A nanobody against a small GTP-binding protein from Methanobacterium

The target was a Methanobacterium small GTP-binding protein, or possibly one domain of it: METKKILVLGDSDAGKRTALKHICNNLVETEAASYGKTTLNHKKLQIFSPSSAERFRFMKDILSKNMDGAIIIIDNTQGVTSSCEEMIDFVEEKGVPYLIFANKQDLNNSPLYTNYPDICILPTEAISGKGVVEGLNMLLQLVESEPVKIPTISY

The binder started as this nanobody: QLQLVESGGGLVQAGGSMRLSCAASGSSGNYIPGWHRQAPGKQRELVAAILKETTLYDDSVKGRFTISRDNTKNTVYLQMNSLKVEDTAVYYCARFNGLAKSRTAYWGQGTQVTVSS

This is the structural model for those sequences.
Amino acid sequence: METKKILVLGDSDAGKRTALKHICNNLVETEAASYGKTTLNHKKLQIFSPSSAERFRFMKDILSKNMDGAIIIIDNTQGVTSSCEEMIDFVEEKGVPYLIFANKQDLNNSPLYTNYPDICILPTEAISGKGVVEGLNMLLQLVESEPVKIPTISY
Amino acid sequence: QLQLVESGGGLVQAGGSMRLSCAASGSSGNYIPGWHRQAPGKQRELVAAILKETTLYDDSVKGRFTISRDNTKNTVYLQMNSLKVEDTAVYYCARFNGLAKSRTAYWGQGTQVTVSS
Repeated sequence: METKKILVLGDSDAGKRTALKHICNNLVETEAASYGKTTLNHKKLQIFSPSSAERFRFMKDILSKNMDGAIIIIDNTQGVTSSCEEMIDFVEEKGVPYLIFANKQDLNNSPLYTNYPDICILPTEAISGKGVVEGLNMLLQLVESEPVKIPTISY
Repeated sequence: QLQLVESGGGLVQAGGSMRLSCAASGSSGNYIPGWHRQAPGKQRELVAAILKETTLYDDSVKGRFTISRDNTKNTVYLQMNSLKVEDTAVYYCARFNGLAKSRTAYWGQGTQVTVSS
């Protein structure tokens, strides 16, 4: 059975760790990245979240190799920062399915303003887990049903 | 090519109910069906999304609105109960594919929902 690889991006205070804790039972954390495994709908997932620290900026390039999909967590109280725009541009370059979590709905539930008019943005409240597993499940369903246009390159 | 047609909007009293429908025709694919709304002077916001058995709601409508689908009719519904004046908006059905670089969203033309006090 093939394992799906998911990348989770976001600024350090956006709620990445909190969301991963709702998804993964055992989260392994290092200075460079967080890693967890989970099973959803009888499918195995490997979930990686690179550190936002500048000295580890190379980690997202490494961890994104052969990823099947991505989630970008945005703090809705801060909105789409320049860092968020860089993450969006990065994931768009890779050509895989991705979703945005407009997180911290408990603190700000106004619509997230973006210059990216057709991105799927889902409301989440990571502290309570609201929307997190649902959003991941939607991403997984997009990943599993998407036809492969080009043969997979193993690395 | 995916085409979307909304129906069911109109005028309703606060506390009332209304059901919106979005019939889809054309190509199949992995799209996230959903309803969005745009109130005057505001940006368009997600109200509810559904994909297979998974649903997700904006907190402002949770418990009052229900998204559902009928796969035999390729139709997605939004049941709106306990309507409030602040629910007044143009409601759009949408399908999002989530793909980078070819970000494709299909939108209906929108249907006005007006909730009077």

Numbering runs sequentially along each chain, not by an antibody scheme. The binder's CDR2 loop lay against a target helix carrying Met138, Gln141 and Leu142, while CDR1 reached target Ser145. CDR3 met the target strand at Tyr98, near the acidic Glu92 and Asp118. All structures and effects on binding here were computed, and none was tested by experiment.

The first candidate changed Asn30 to Gly, Phe96 to Leu and Gly98 to Gln, and was predicted to be tolerated, leaving the start as the running best. Leu96 kept target Cys120 but lost Asp118 and Ile119, while Gln98 added packing against target Tyr98, Ile119 and Cys120. Gly30 still bonded to target Ser145 through its backbone. Gains and losses may have cancelled.

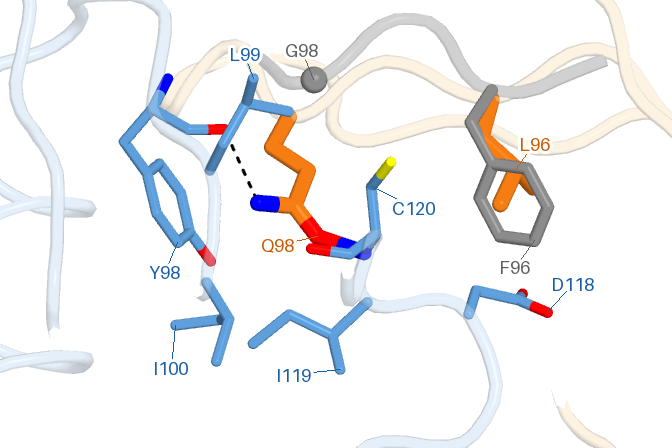
Gly98 to Gln and Phe96 to Leu near target Tyr98 and Cys120, with old side chains gray, new ones orange and target residues blue. Only one of the repeated predictions is pictured each time, with dashes for its possible hydrogen bonds; the discussion ignores those that don't recur across predictions.

With Thr54 to Leu and Leu56 to Ser, predicted affinity fell sharply. No reliable pose emerged, so only the old contacts offered clues. Leucine could not replace the threonine hydroxyl's hydrogen bonding near target Asn137 and Gln141, and serine offered little to pack against target Leu122 and Pro123.

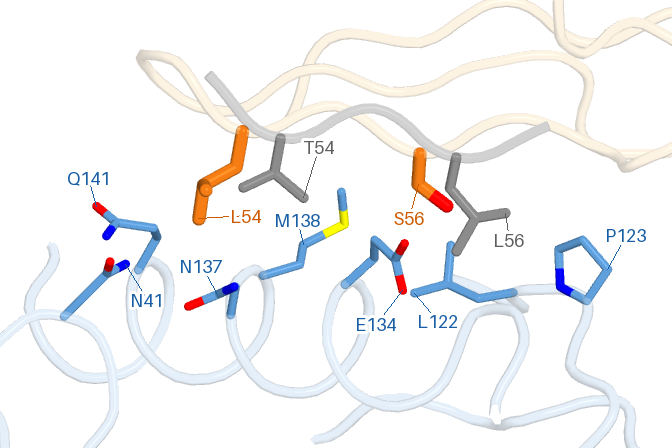
Thr54 to Leu and Leu56 to Ser near target Leu122, Asn137 and Gln141.

Changing Leu51 to Ser, Thr54 to Leu and Arg103 to Tyr was predicted to be very damaging, and the binder's placement became uncertain. Leu51 had covered target Met138 and Leu142, and Arg103 had formed a salt bridge with target Glu92. Lost nonpolar packing and lost charge pairing were both plausible causes.

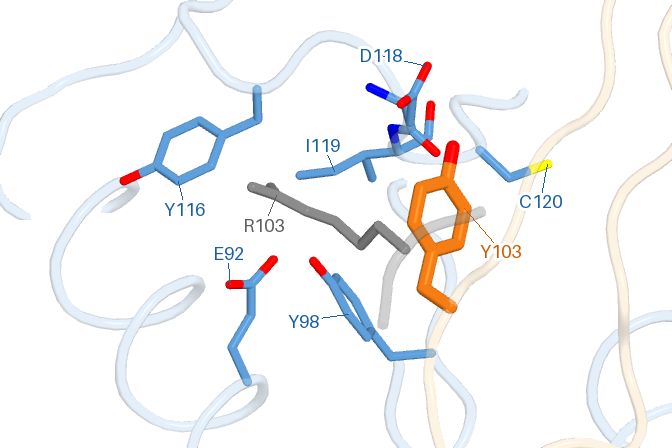
Arg103 to Tyr, overlaid on the earlier pose, near target Glu92 and Asp118.

Asn30 to Arg with Phe96 to Tyr lowered predicted affinity greatly and gave no dependable complex. Arginine may have been too long to reproduce the hydrogen bond to target Ser145, or tyrosine's hydroxyl may have fitted poorly beside target Ile119 and Cys120.

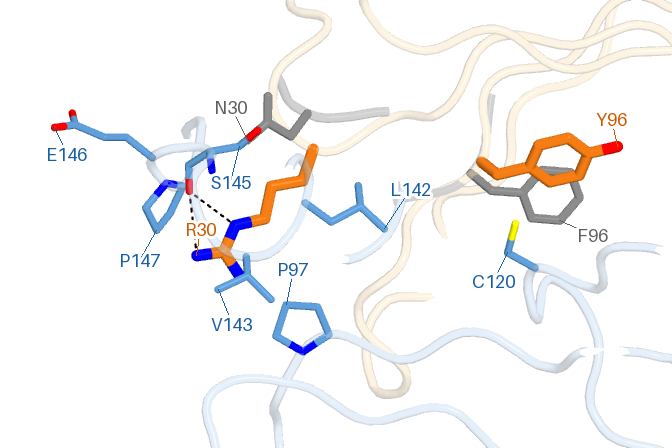
Asn30 to Arg and Phe96 to Tyr near target Ser145 and Cys120.

Next came Gly98 to Met and Lys101 to Gly. Predicted affinity rose, and this candidate became the running best. Met98 kept the backbone hydrogen bond to target Tyr98 and laid a flexible, nonpolar side chain against target Tyr98, Leu99, Ile119 and Cys120. Gly101 traded lysine's contact with target Glu93 for backbone hydrogen bonds to Glu92, and binder Ala100 gained one to target Val96. Either the added packing or the closer backbone pairing could have helped.

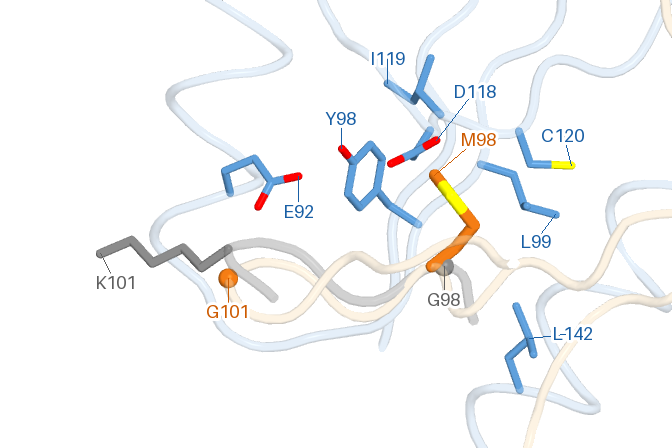
Gly98 to Met and Lys101 to Gly near target Glu92, Tyr98 and Ile119.

Asn30 to Leu, Leu51 to Ser and Asp58 to Glu sent predicted affinity far below the running best, with no trustworthy pose. Leucine's side chain could not supply Asn30's hydrogen bonds to target Ser145 and Glu146, and serine probably left the target helix less covered. Binder Asp58 had only grazed the target.

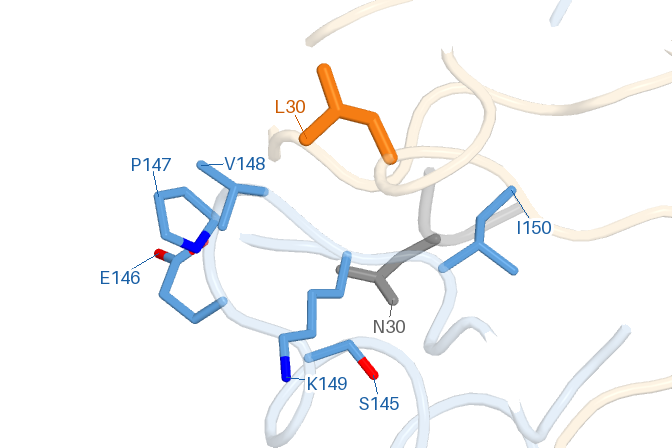
Asn30 to Leu near target Ser145 and Glu146.

The pair Phe96 to Tyr and Met98 to Gln was predicted to be severely damaging and left the pose unresolved. Both old side chains had rested on target Ile119 and Cys120, so making both more polar may have suited that patch badly. Glutamine had been tolerated earlier, though in different company.

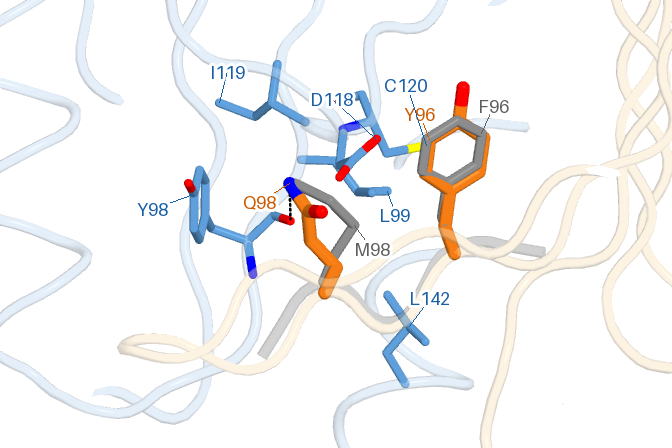
Met98 to Gln and Phe96 to Tyr near target Ile119 and Cys120.

After Ile50 to Leu and Gly101 to Ser, predicted affinity dropped steeply and the binder could not be placed reliably. Ile50 had scarcely reached target Met138, whereas Gly101 had bonded to target Glu92. Serine may have disfavored a backbone shape open to glycine, although an effect of Leu50 on CDR2 remained possible.

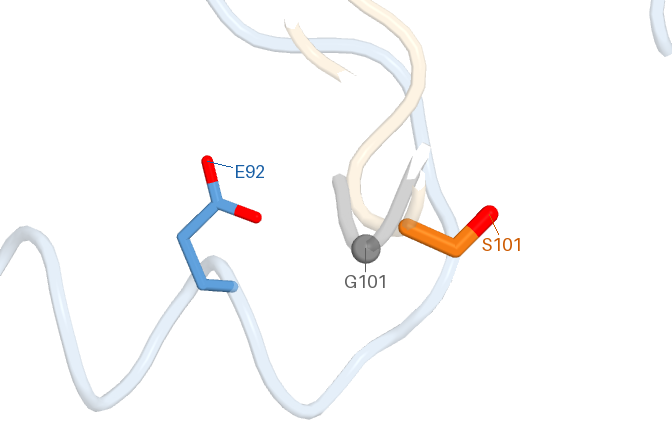
Gly101 to Ser, overlaid on the earlier pose, beside target Glu92.

Thr54 to Tyr and Met98 to Trp brought a large fall in predicted affinity, without a credible pose. Thr54 had sat against target Glu134 and Met138 while bonding to Gln141, and Met98 had fitted against target Leu99 and Ile119. A rigid aromatic ring may have been too bulky at either spot.

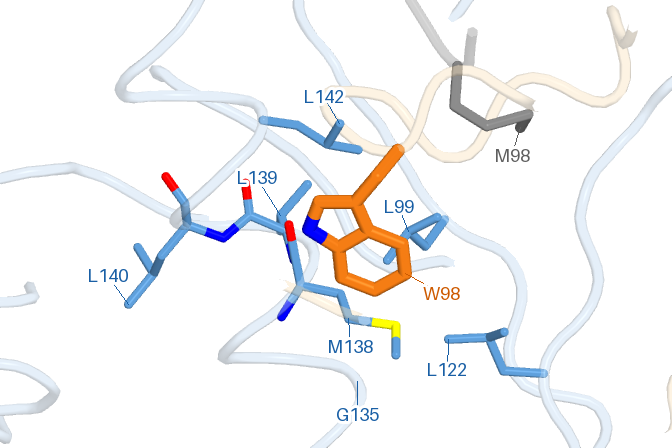
Met98 to Trp, overlaid on the earlier pose, near target Leu99, Met138 and Leu142.

A candidate with Leu51 to Ile and Arg103 to Leu was predicted to bind far more weakly, and its geometry was uncertain. Leucine could make neither Arg103's salt bridge to target Glu92 nor its hydrogen bonds to target Tyr98 and Pro117. Isoleucine stayed nonpolar, but its different branching might have disturbed packing on the target helix.

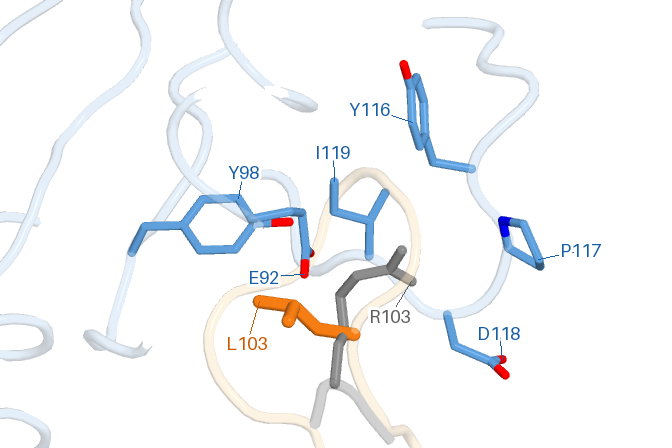
Arg103 to Leu, overlaid on the earlier pose, near target Glu92, Tyr98 and Pro117.

Together, Asn30 to Met, Ile50 to Pro and Thr54 to Gln were predicted to be highly damaging, yielding no clear complex. They replaced the hydrogen-bonding partners of target Ser145 and Gln141, and proline, which lacks a backbone amide hydrogen, may have distorted CDR2.

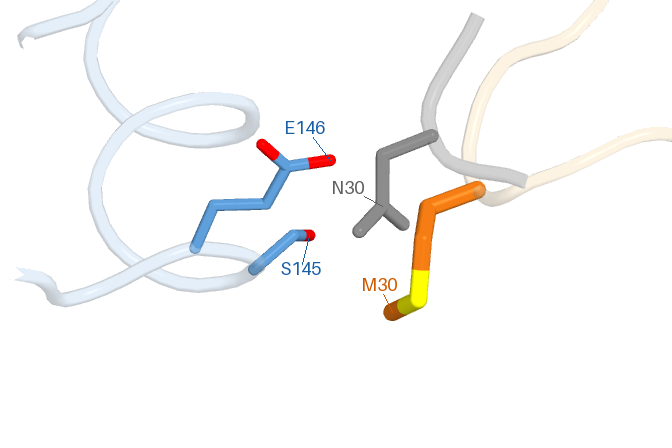
Asn30 to Met, overlaid on the earlier pose, near target Ser145 and Glu146.

With Gly29 to Arg, Asp58 to Leu and Leu99 to Trp, predicted affinity rose, and all three entered the running best. Trp99 kept leucine's contacts with target Val96 and Pro97 and extended to Glu146 and Pro147, as suits a broad aromatic face near proline rings. Leu58 settled against target Pro123, which aspartate had only brushed, while Arg29 barely met target Glu146. Binder Asn30 gained a bond to that glutamate's backbone but lost packing on target Ser145. No single change could be credited.

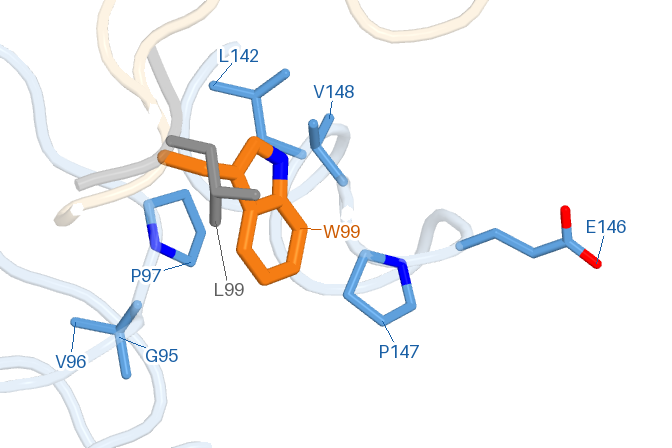
Leu99 to Trp near target Val96, Pro97 and Pro147.

Leu51 to Val and Trp99 to Met lowered predicted affinity. The shorter valine kept target Met138 and Gln141 but no longer reached Leu142. Methionine picked up target Gly95 while losing Glu146 and Pro147, and binder Arg103 lost its packing on target Asp118. Reduced coverage was a likely explanation.

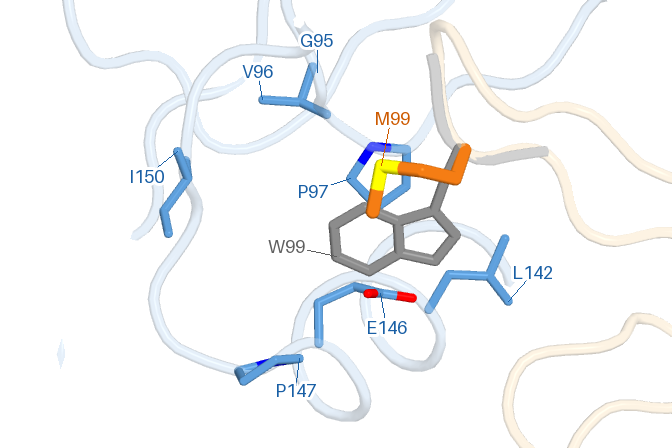
Trp99 to Met near target Gly95, Pro97 and Pro147.

Combining Phe96 to Trp, Met98 to Gln and Ser102 to Asp cut predicted affinity drastically and left no convincing pose. The first two altered the size and polarity of the pair covering target Ile119 and Cys120. Ser102 had lightly touched target Glu92, which might have repelled an aspartate.

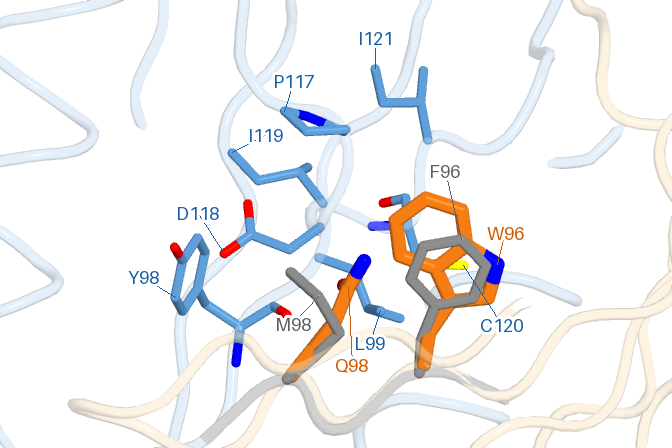
Met98 to Gln and Phe96 to Trp, overlaid on the earlier pose, near target Ile119 and Cys120.

Leu58 to Asp and Ala100 to Gly left predicted affinity about level, so the running best stood. Asp58 only skimmed target Pro123. Gly100 lost alanine's packing against target Glu92, Gly95 and Tyr98 but kept the backbone bond to Val96. Neither side chain seemed essential, suggesting that Leu58 had not been the main source of the earlier gain.

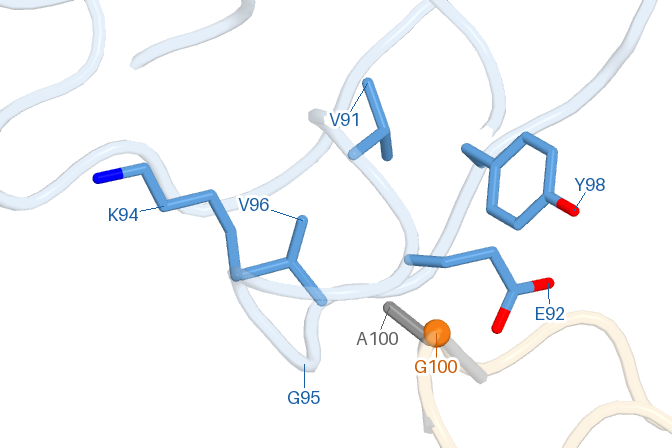
Ala100 to Gly near target Glu92, Gly95 and Val96.

For Asn30 to Trp, Leu51 to Tyr and Phe96 to Val, the predicted loss of affinity was large and the pose doubtful. Big rings may have crowded the sites at target Ser145 and Met138, while valine offered less surface to target Ile119 and Cys120.

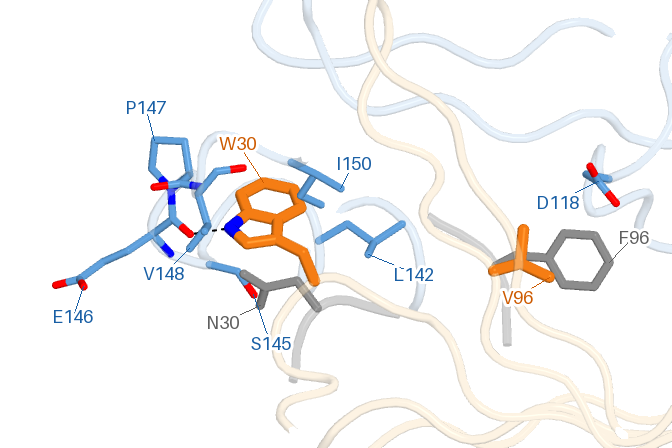
Asn30 to Trp and Phe96 to Val near target Asp118, Ser145 and Glu146.

Changing Trp99 to Phe and Arg103 to Ile was predicted to be strongly damaging, with no secure placement. In the running best, Arg103 formed salt bridges with both target Glu92 and Asp118, which isoleucine could not do. The smaller ring at binder position 99 may also have covered less.

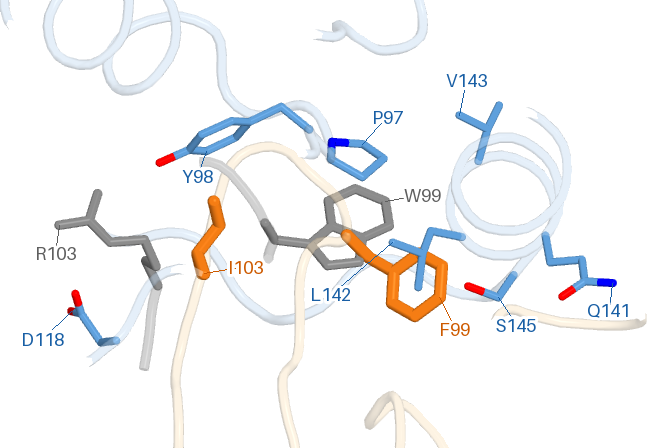
Arg103 to Ile and Trp99 to Phe, overlaid on the earlier pose, near target Pro97 and Asp118.

Asn30 to Ile, Trp99 to Tyr and Ser102 to Gly made predicted affinity fall heavily, and the complex was poorly defined. Possible causes included lost hydrogen bonds to target Ser145 and Glu146, a poorer span from target Pro97 to Pro147, and a looser CDR3.

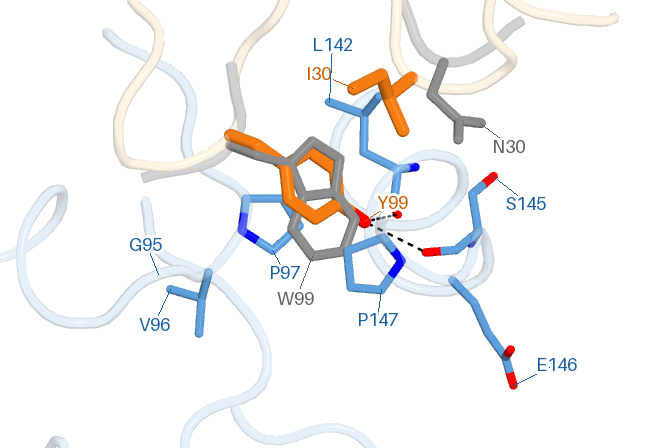
Trp99 to Tyr and Asn30 to Ile near target Pro97, Ser145 and Pro147.

The best design overall carried Gly29 to Arg, Asp58 to Leu, Gly98 to Met, Leu99 to Trp and Lys101 to Gly. Its interface was modelled with confidence, and its predicted affinity was far above that of the start.

Its sequence was: QLQLVESGGGLVQAGGSMRLSCAASGSSRNYIPGWHRQAPGKQRELVAAILKETTLYLDSVKGRFTISRDNTKNTVYLQMNSLKVEDTAVYYCARFNMWAGSRTAYWGQGTQVTVSS

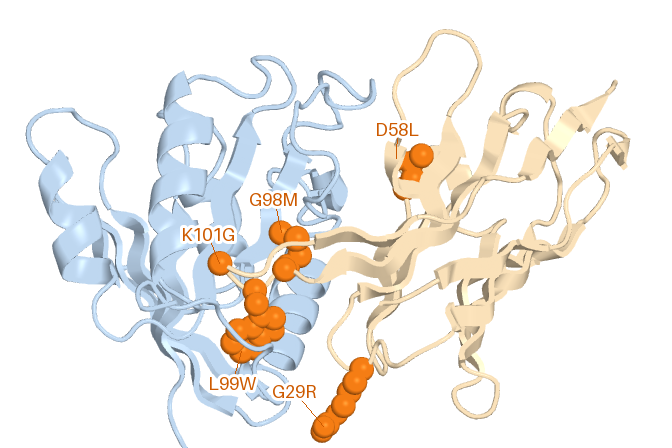
The final complex, with the target pale blue, the binder pale orange and side chains that differ from the start as orange spheres.

The predictions favored a CDR3 that paired its backbone with target Glu92, Val96 and Tyr98 and covered the surrounding surface. On the binder, that meant nonpolar Phe96 and Met98, a broad Trp99, a compact Gly101, and a positive Arg103 facing the target's acidic residues. Elsewhere they favored binder Leu51 and Leu56 for nonpolar packing, and small, polar Thr54 and Asn30 for hydrogen bonds. Binder positions 58 and 100 looked more forgiving. The changes to avoid were removing the charge at 103, shortening 51, adding bulk at 30 or 54, and enlarging the ring at 96. Because every candidate combined changes, each of these preferences remained an inference.